Designing a minibinder against the head-to-tail stopper

The target is the head-to-tail stopper from Acrocarpospora macrocephala.

Target sequence: MAGLPEIWLVHEVQVEPFAGAGAYGDTFGPAVTRAGFMEEKRRKIRDKNGAEVVSNSTFYTQLDHVADFPVGSRVAYAGRVSKVLTADRHDGAGLPLPSHLEVYLQ

Starting binder sequence: LHYNPNLDFKFHLALYYSFETATSEAQFRSWLKIIRDAEIERNADDPEIDRLTDEMLEEALRLWLKAHQ

Predicted structure:
Amino acid sequence: MAGLPEIWLVHEVQVEPFAGAGAYGDTFGPAVTRAGFMEEKRRKIRDKNGAEVVSNSTFYTQLDHVADFPVGSRVAYAGRVSKVLTADRHDGAGLPLPSHLEVYLQ
Amino acid sequence: LHYNPNLDFKFHLALYYSFETATSEAQFRSWLKIIRDAEIERNADDPEIDRLTDEMLEEALRLWLKAHQ
């Protein structure tokens, strides 16, 4: 189904989806590569509990990838690894946008 | 439309999508207003880096009208 225009998705990340806490620390699923747009901008955001946190970057990608980005997932980009703070589904609420995922990274 | 790094990527996308999907001048003008209002609200605490300029909106409208002549 139509999503973000591919011409805008000029960046790639590798993501290791958070799979839960194990006996020896957090566990992760296999890394997958996903196209998107990495916006390197600090932003104060609120998590689902209303707590204010600071995001250092936002990765815009297709909504179909939501299962790859649970909170705590590791995202590798440009030689850095960042933790997923939240991944927000946007269905165009109030804006003329196709459905997409906004992944806020530490 | 020129990419402006001071404007959040989300609003660049909204402008692009509105341009590609609007079916009338009235609809496009309505979308531009919605986008402008949302940008103002999202970035109210930092007005220097979050403005859609009148020039950007007028250029978008001019280009849209030209494309639909």
């Amino acid at each position: 189904m139509a999503g973000l225009p591919e011409i805008w998705l000029v960046h790639e990340v590798q993501v290791e989806p958070f799979a839960g806490a194990g006996a020896y620390g957090d566990t992760f699923g296999p890394a997958v590569t996903r196209a998107g747009f990495m916006e390197e901008k600090r932003r104060k955001i609120r998590d689902k509990n209303g707590a204010e946190v600071v995001s250092n970057s936002t990765f815009y990608t297709q909504l179909d990838h939501v299962a790859d980005f649970p909170v705590g997932s590791r995202v590798a980009y440009a030689g850095r690894v960042s933790k997923v703070l939240t991944a927000d589904r946007h269905d165009g609420a109030g804006l003329p946008l196709p459905s997409h995922l906004e992944v806020y990274l530490q | 439309l020129h990419y402006n790094p001071n404007l959040d990527f989300k609003f660049h996308l909204a402008l692009y999508y509105s341009f590609e999907t609007a079916t009338s001048e009235a609809q496009f003008r309505s979308w531009l207003k919605i986008i402008r209002d949302a940008e103002i609200e999202r970035n109210a605490d930092d007005p220097e880096i979050d403005r859609l300029t009148d020039e950007m909106l007028e250029e978008a409208l001019r280009l849209w009208l030209k494309a639909h002549q």

All structures and binding outcomes here are computed predictions, and none comes from an assay.

Binding is first evaluated for the binder swap Lys10 to Ile, which is predicted to neither help nor hurt. Lys10, on helix 1, forms a salt bridge with target Glu102, hydrogen bonds to target His90, and lies against target Tyr60, Leu95 and Leu97. Isoleucine keeps only the Tyr60 and Leu97 contacts. Perhaps the polar bonds add little, or nonpolar packing makes up for them. The starting design remains the running best.

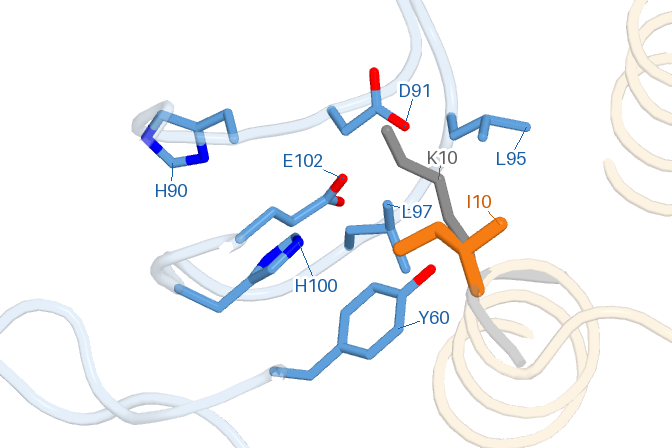
Lys10 to Ile near target Tyr60, His90, Leu97 and Glu102, with the old side chain gray, the new one orange and target residues blue. In every panel, a dashed line is a polar contact in that particular model; a bond that most other predictions lack is treated as absent in the text.

The candidate combining Phe9 to Tyr, Ala14 to Leu and Ser18 to Asn places below the running best in predicted binding. All are on helix 1, where Phe9 sits against target Trp8, Phe37 and Tyr60, Ala14 meets target Leu97, and Ser18 grazes target Pro96. No reliable bound structure emerges. An added hydroxyl at 9 or extra bulk at 14 could spoil a close fit, but the effects can't be separated.

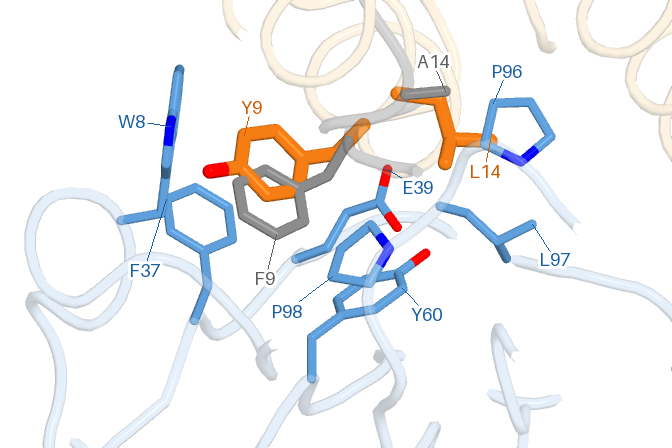
Phe9 to Tyr and Ala14 to Leu, with target Trp8, Phe37, Tyr60 and Leu97.

Within the binder, swapping Tyr17 to Phe and Leu57 to Gln increases predicted affinity for the target. On helix 1, Phe17 keeps the tyrosine's contacts with target Pro96, Leu97 and Pro98, a nonpolar loop that suits an aromatic ring, and also reaches target Met1. Position 57, on helix 3, is off the interface. Elsewhere, binder Leu13 picks up target Pro98, and binder Asn43 takes over from Asn6 in hydrogen bonding to target Lys41. Neither swap can be credited alone, and both carry forward.

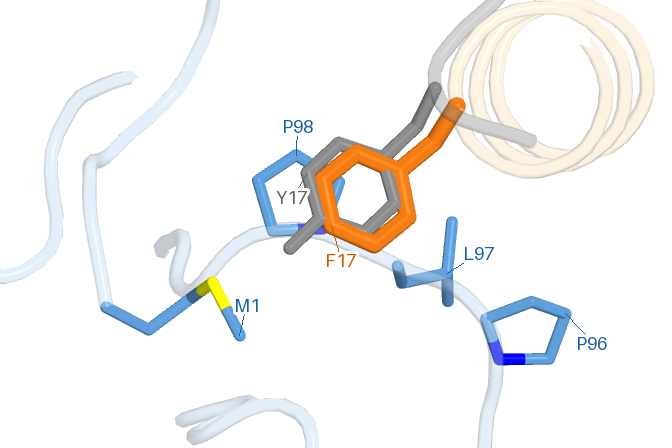
Tyr17 to Phe, with target Met1, Pro96, Leu97 and Pro98.

Now, when it comes to returning Phe17 to Tyr, predicted binding stays where it was. The ring loses target Met1 but still covers target Pro96, Leu97 and Pro98. Either aromatic seems to serve, which suggests the previous gain didn't come simply from removing the hydroxyl. The running best keeps Phe17.

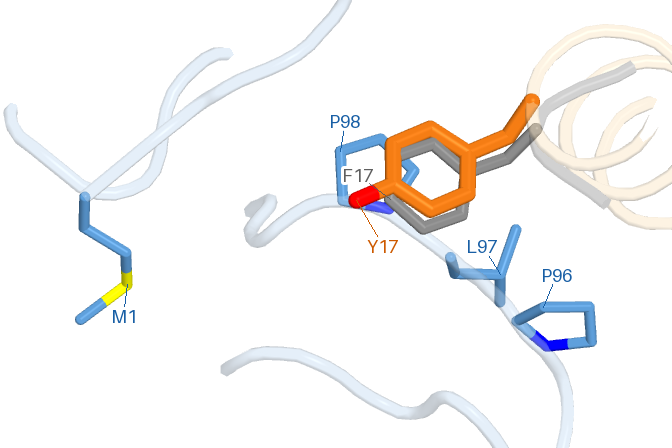
Phe17 to Tyr, with target Met1, Pro96, Leu97 and Pro98.

Evaluated together, Phe9 to Leu, Phe17 to Ile and Ser18 to Leu hurt predicted binding. Leu9 still meets target Trp8, Phe37 and Tyr60 and keeps the backbone hydrogen bond to target Glu39. Ile17 holds the target's Pro96 and Pro98 but loses its Met1 and Leu97, while Leu18 finds no lasting partner. Smaller aliphatic side chains probably cover these surfaces less well than flat rings, though no single swap can be blamed.

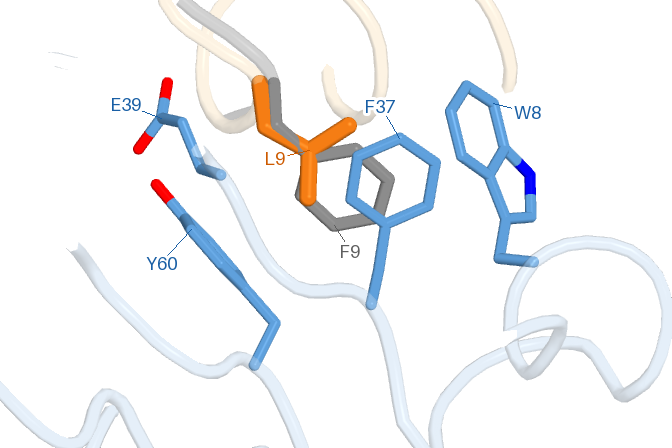
Phe9 to Leu, with target Trp8, Phe37, Glu39 and Tyr60.

The prediction for Lys10 to Leu with Asp45 to Leu places the candidate level with the running best. Position 10 gives up target Leu97 and the salt bridge to target Glu102, settling against target Tyr60 and His100 instead. Loop position 45 doesn't engage the target in either form. Again a nonpolar residue seems able to stand in for the lysine, but neither swap is kept.

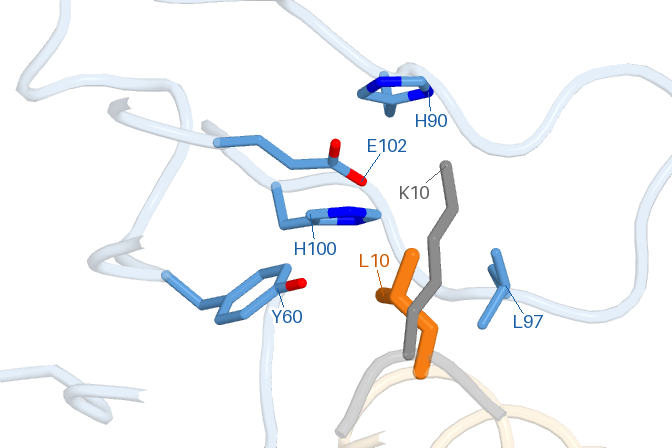
Lys10 to Leu, with target Tyr60, Leu97, His100 and Glu102.

Swapping Asp8 to Gln, Lys10 to Asp and Leu13 to Ile sharply decreases the binder's predicted affinity. There is no dependable model of this complex, so any explanation rests on the old contacts. Asp8, in the loop before helix 1, forms salt bridges with target Lys41 and Arg43, which neutral glutamine can't do. Asp10 would put a negative charge near target Glu102. Isoleucine, branched close to the backbone, may fit poorly where Leu13 meets target Leu4, Leu97 and Pro98. Any of these could contribute.

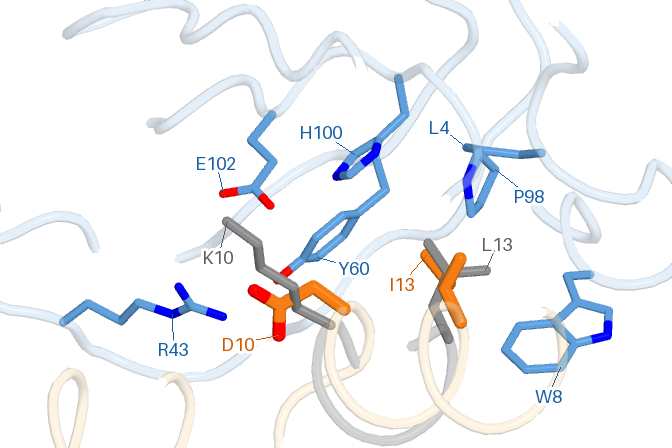
Leu13 to Ile and Lys10 to Asp, with target Leu4, Tyr60, Pro98 and Glu102.

With Leu7 to Asn and Phe9 to Leu, predicted binding gets much worse. Loop residue Leu7 has no consistent target contact, whereas Phe9 occupies the target's aromatic patch of Trp8, Phe37 and Tyr60. The candidate can't be placed on the target with confidence. Losing the ring is a plausible cause, although Asn7 might also alter the loop leading into it.

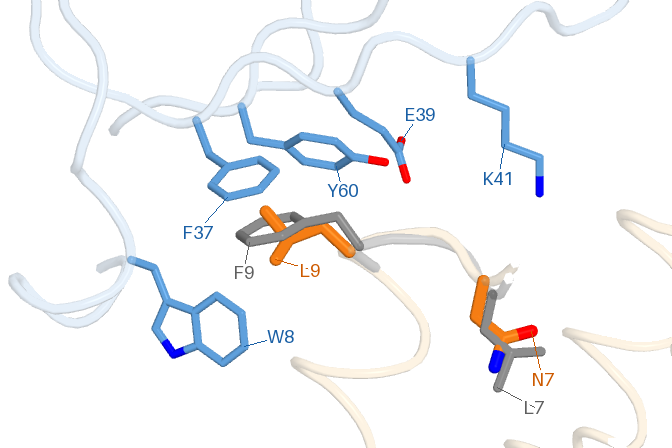
Phe9 to Leu and Leu7 to Asn, with target Trp8, Phe37, Lys41 and Tyr60.

Binding is next evaluated for Phe17 to Tyr, Thr21 to Gln and Ala67 to Glu, which together are predicted to help. Tyr17 stays on target Pro96, Leu97 and Pro98 and lets go of target Met1. Positions 21, on helix 1, and 67, on helix 3, have no lasting target contact before or after, so the contacts don't explain the gain. Since Phe17 to Tyr is neutral alone, the other swaps or the combination probably matter. All three enter the running best.

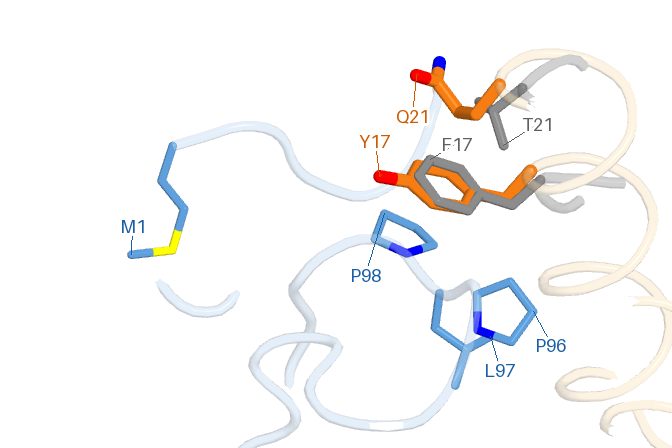
Phe17 to Tyr and Thr21 to Gln, with target Met1, Pro96, Leu97 and Pro98.

Modelling Leu63 to Glu against the target places it below the running best. Neither side chain at this helix 3 position engages the target, and the new contact between binder Arg42 and target Arg43 offers no clear explanation. Leu63 stays.

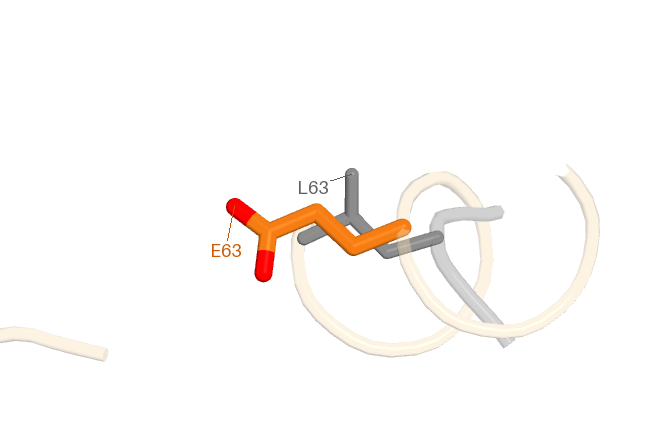
Leu63 to Glu, with no target residue near enough to draw.

Within the binder, the Tyr16 to His swap increases predicted affinity. On helix 1, histidine rests against the same target residues as tyrosine: Pro5, Ile7 and Trp8. Meanwhile binder Leu13 gains contact with target Trp8, and binder Arg42 no longer sits close to the like-charged target Arg43. The smaller ring may let the helix settle more snugly while covering the same patch. His16 carries forward.

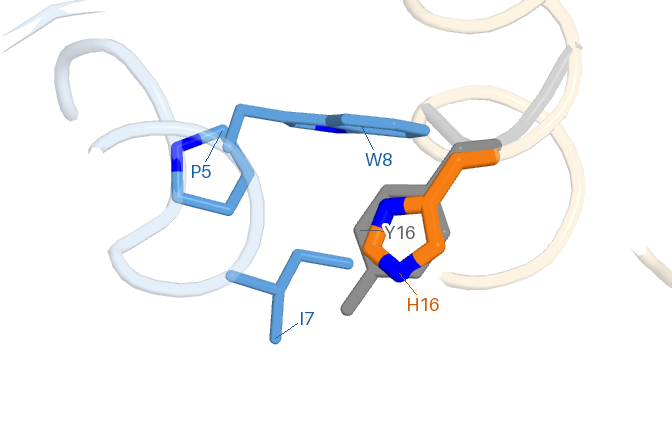
Tyr16 to His, with target Pro5, Ile7 and Trp8.

When it comes to Leu7 to Met, Phe9 to Leu and Ile34 to Val, modelled binding gets worse. Position 7 only brushes target Lys41 either way, and Val34, on helix 2, rests on target Leu95, which isoleucine just skims. Leu9 keeps its aromatic neighbours and backbone hydrogen bond but loses its packing against target Glu39. Binder Leu13 trades target Leu97 and Pro98 for target Tyr60, and binder His16 loses target Pro5. Each candidate with Leu9 so far has fallen behind, suggesting the phenyl ring helps seat the helix, though other swaps always accompany it.

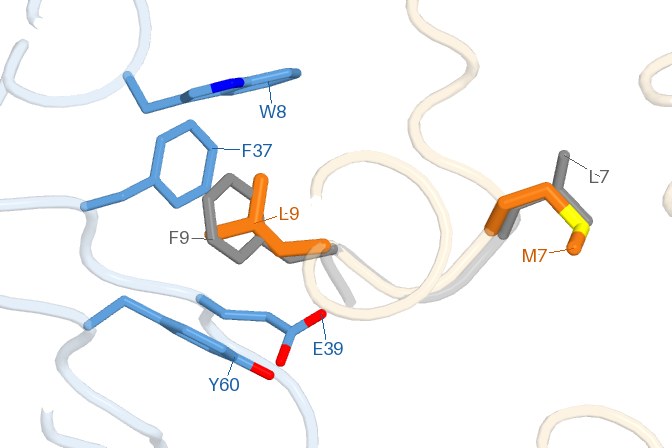
Phe9 to Leu and Leu7 to Met, with target Trp8, Phe37, Glu39 and Tyr60.

Taken together, Ala44 to Pro, Ile49 to Val and His68 to Asn neither help nor hurt predicted binding. Position 44 is in a loop and the others are on helix 3, all without a regular target partner before or after. The swaps appear tolerated but aren't adopted.

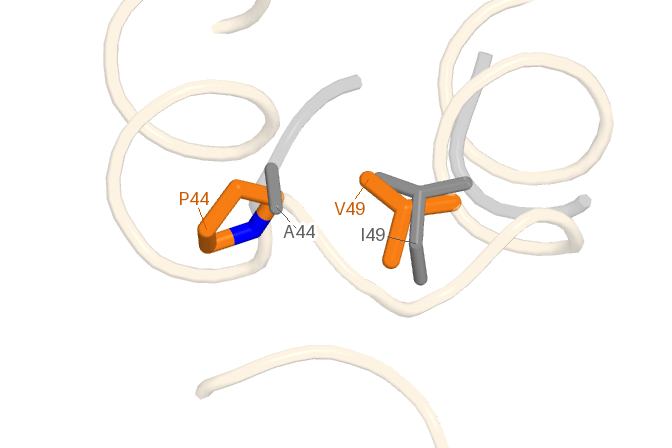
Ala44 to Pro and Ile49 to Val, with no target residue near enough to draw.

The candidate with Phe9 to Tyr and Ile35 to Val lands far below the running best in predicted binding. Tyr9 stays in the aromatic patch and even adds a hydrogen bond to the backbone of target Trp8, while Val35, on helix 2, keeps the contact with target Pro96. However, binder His16 loses target Pro5 and Ile7. Accommodating the hydroxyl may shift helix 1, although Val35 could share the blame. An extra hydrogen bond needn't mean a better interface.

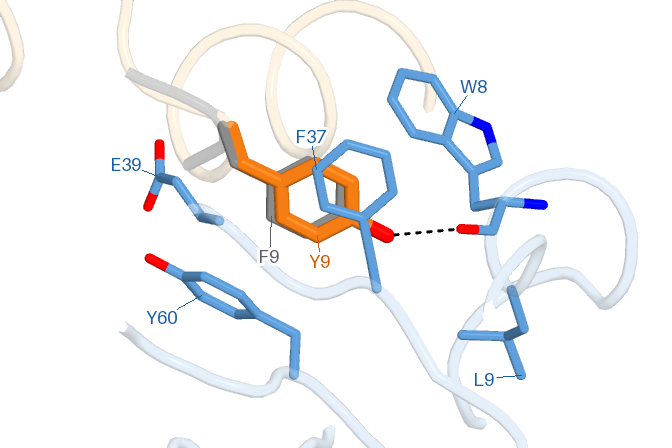
Phe9 to Tyr, with target Trp8, Leu9, Phe37, Glu39 and Tyr60.

Swapping Ile34 to Ala, Glu58 to Ala and His68 to Asn doesn't appreciably alter predicted affinity. Ile34 only skims target Gly94, Leu95 and Pro96, and alanine still brushes that leucine, so there seems little packing to lose. Positions 58 and 68, on helix 3, lie outside the interface. The running best is unchanged.

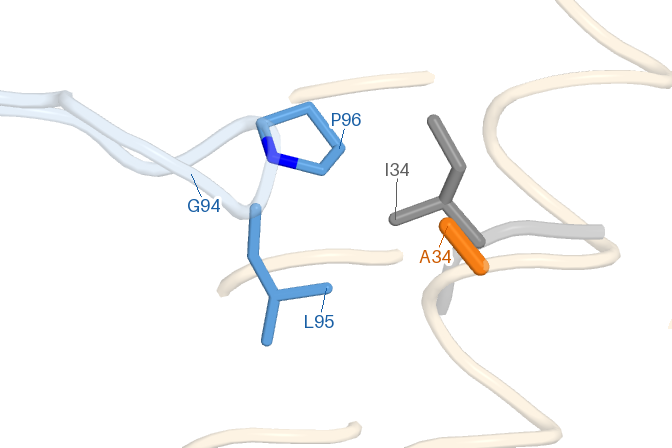
Ile34 to Ala, with target Gly94, Leu95 and Pro96.

For Glu58 to Ala alone, predicted binding stays where it was. Neither residue holds a contact with the target, so this charge appears dispensable. The running best keeps Glu58.

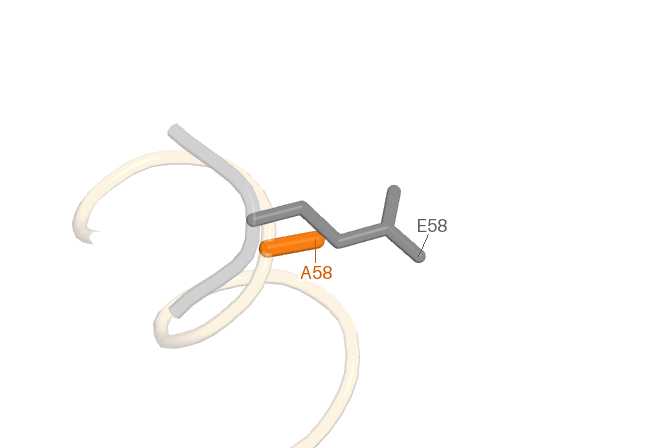
Glu58 to Ala, with no target residue near enough to draw.

Binding is evaluated for Tyr3 to Phe, His12 to Asn and His16 to Tyr, which together are predicted to hurt badly. Loop position 3 still meets target Trp8 and Phe37, and position 12, on helix 1, still meets that tryptophan. Tyr16 loses target Ile7, binder Phe9 loses its packing against target Glu39, and binder Arg42 is back near target Arg43. Undoing the helpful His16 swap probably accounts for some of the drop, and asparagine may cover the tryptophan less well than a histidine ring.

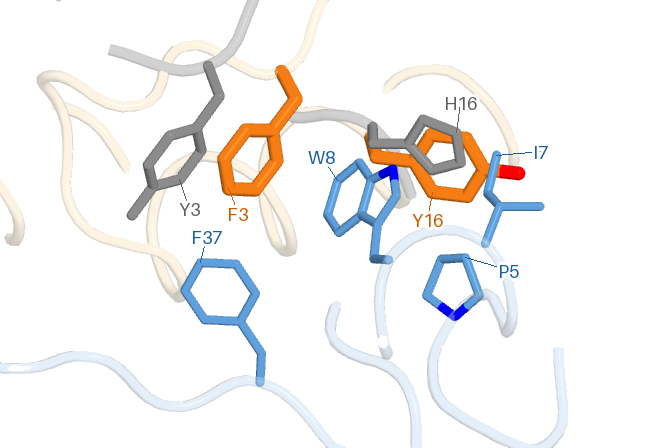
His16 to Tyr and Tyr3 to Phe, with target Pro5, Ile7, Trp8 and Phe37.

Modelling Leu13 to Ala places it far below the running best. From helix 1, Leu13 reaches target Leu4, Trp8, Leu97, Pro98 and His100, bridging the target's N-terminal segment and its proline-rich loop. Alanine only grazes target Trp8 and Leu97, and nearby contacts shift too, with binder His16 losing target Ile7. As a lone swap, this is good evidence that the site needs nonpolar bulk to fill it.

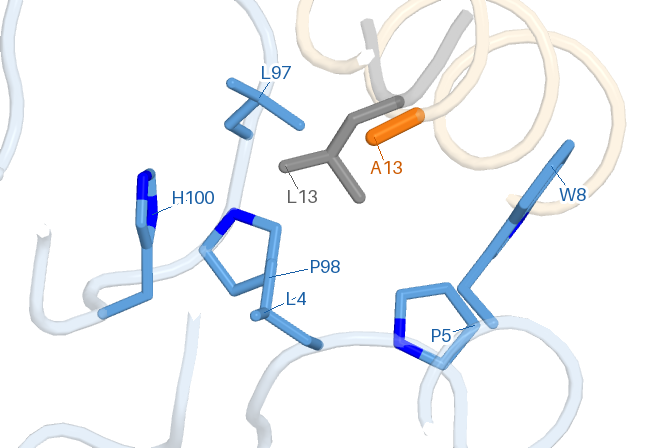
Leu13 to Ala, with target Leu4, Trp8, Leu97, Pro98 and His100.

In the binder that now carries His16, Leu63 to Glu leaves predicted affinity about the same. Position 63 again makes no lasting target contact, and the contacts don't reveal why the swap hurts earlier but not here. It isn't kept.

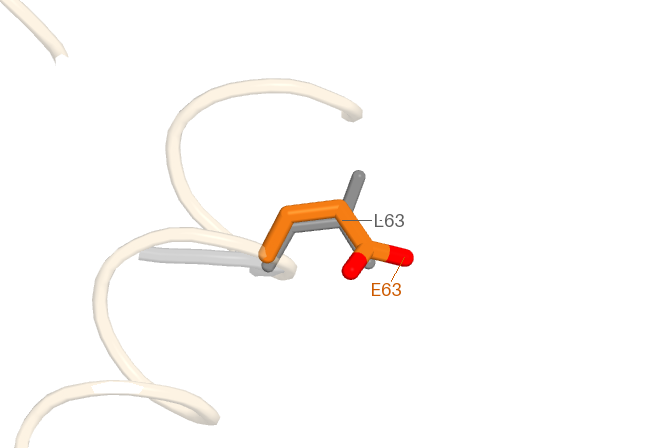
Leu63 to Glu, with no target residue close enough to show.

The overall best is the candidate that introduced Tyr16 to His. It also carries Thr21 to Gln, Leu57 to Gln and Ala67 to Glu, with position 17 back at tyrosine. It is predicted to bind far better than the starting design, and its interface is modelled with confidence.

Final binder sequence: LHYNPNLDFKFHLALHYSFEQATSEAQFRSWLKIIRDAEIERNADDPEIDRLTDEMQEEALRLWLKEHQ

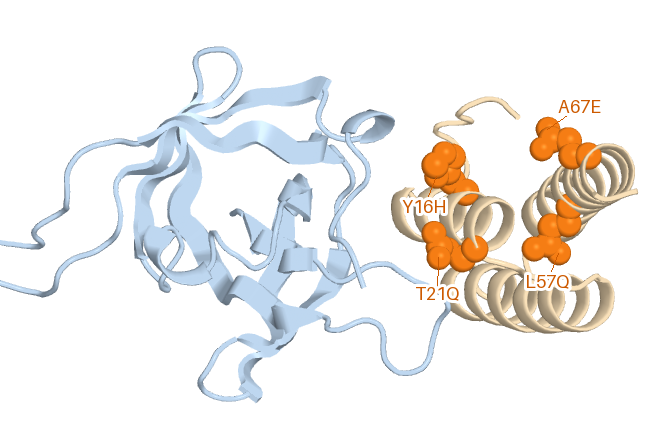
The whole final complex, with the target pale blue, the binder pale orange and side chains that differ from the start as orange spheres.

Against this target, the predictions favor an interface carried mainly by the binder's helix 1. They favor Phe9 against target Trp8, Phe37 and Tyr60, with its backbone bonded to target Glu39, and a leucine at 13 filling the space between target Trp8 and Leu97. At 16, histidine does better than tyrosine against target Pro5, Ile7 and Trp8. At 17, either tyrosine or phenylalanine suits the target's Pro96 to Pro98 loop.

Around that core, the best design keeps Tyr3 and His12 on target Trp8, a small Ala14 on target Leu97, Trp31 and Ile35 on target Pro96, and an acidic Asp8 paired with target Lys41 and Arg43, though none of these is tested alone. Binder position 10 accepts lysine, isoleucine or leucine, so its salt bridge looks optional. Gln21, Gln57 and Glu67 accompany predicted gains without an evident contact role.

The clearest thing to avoid in the binder is shrinking Leu13 to alanine. On the weaker evidence of combined swaps, the predictions also disfavor leucine or tyrosine at 9, losing the ring at 12 or 17, extra bulk at 14, and removing the charge at 8 while placing an acid at 10.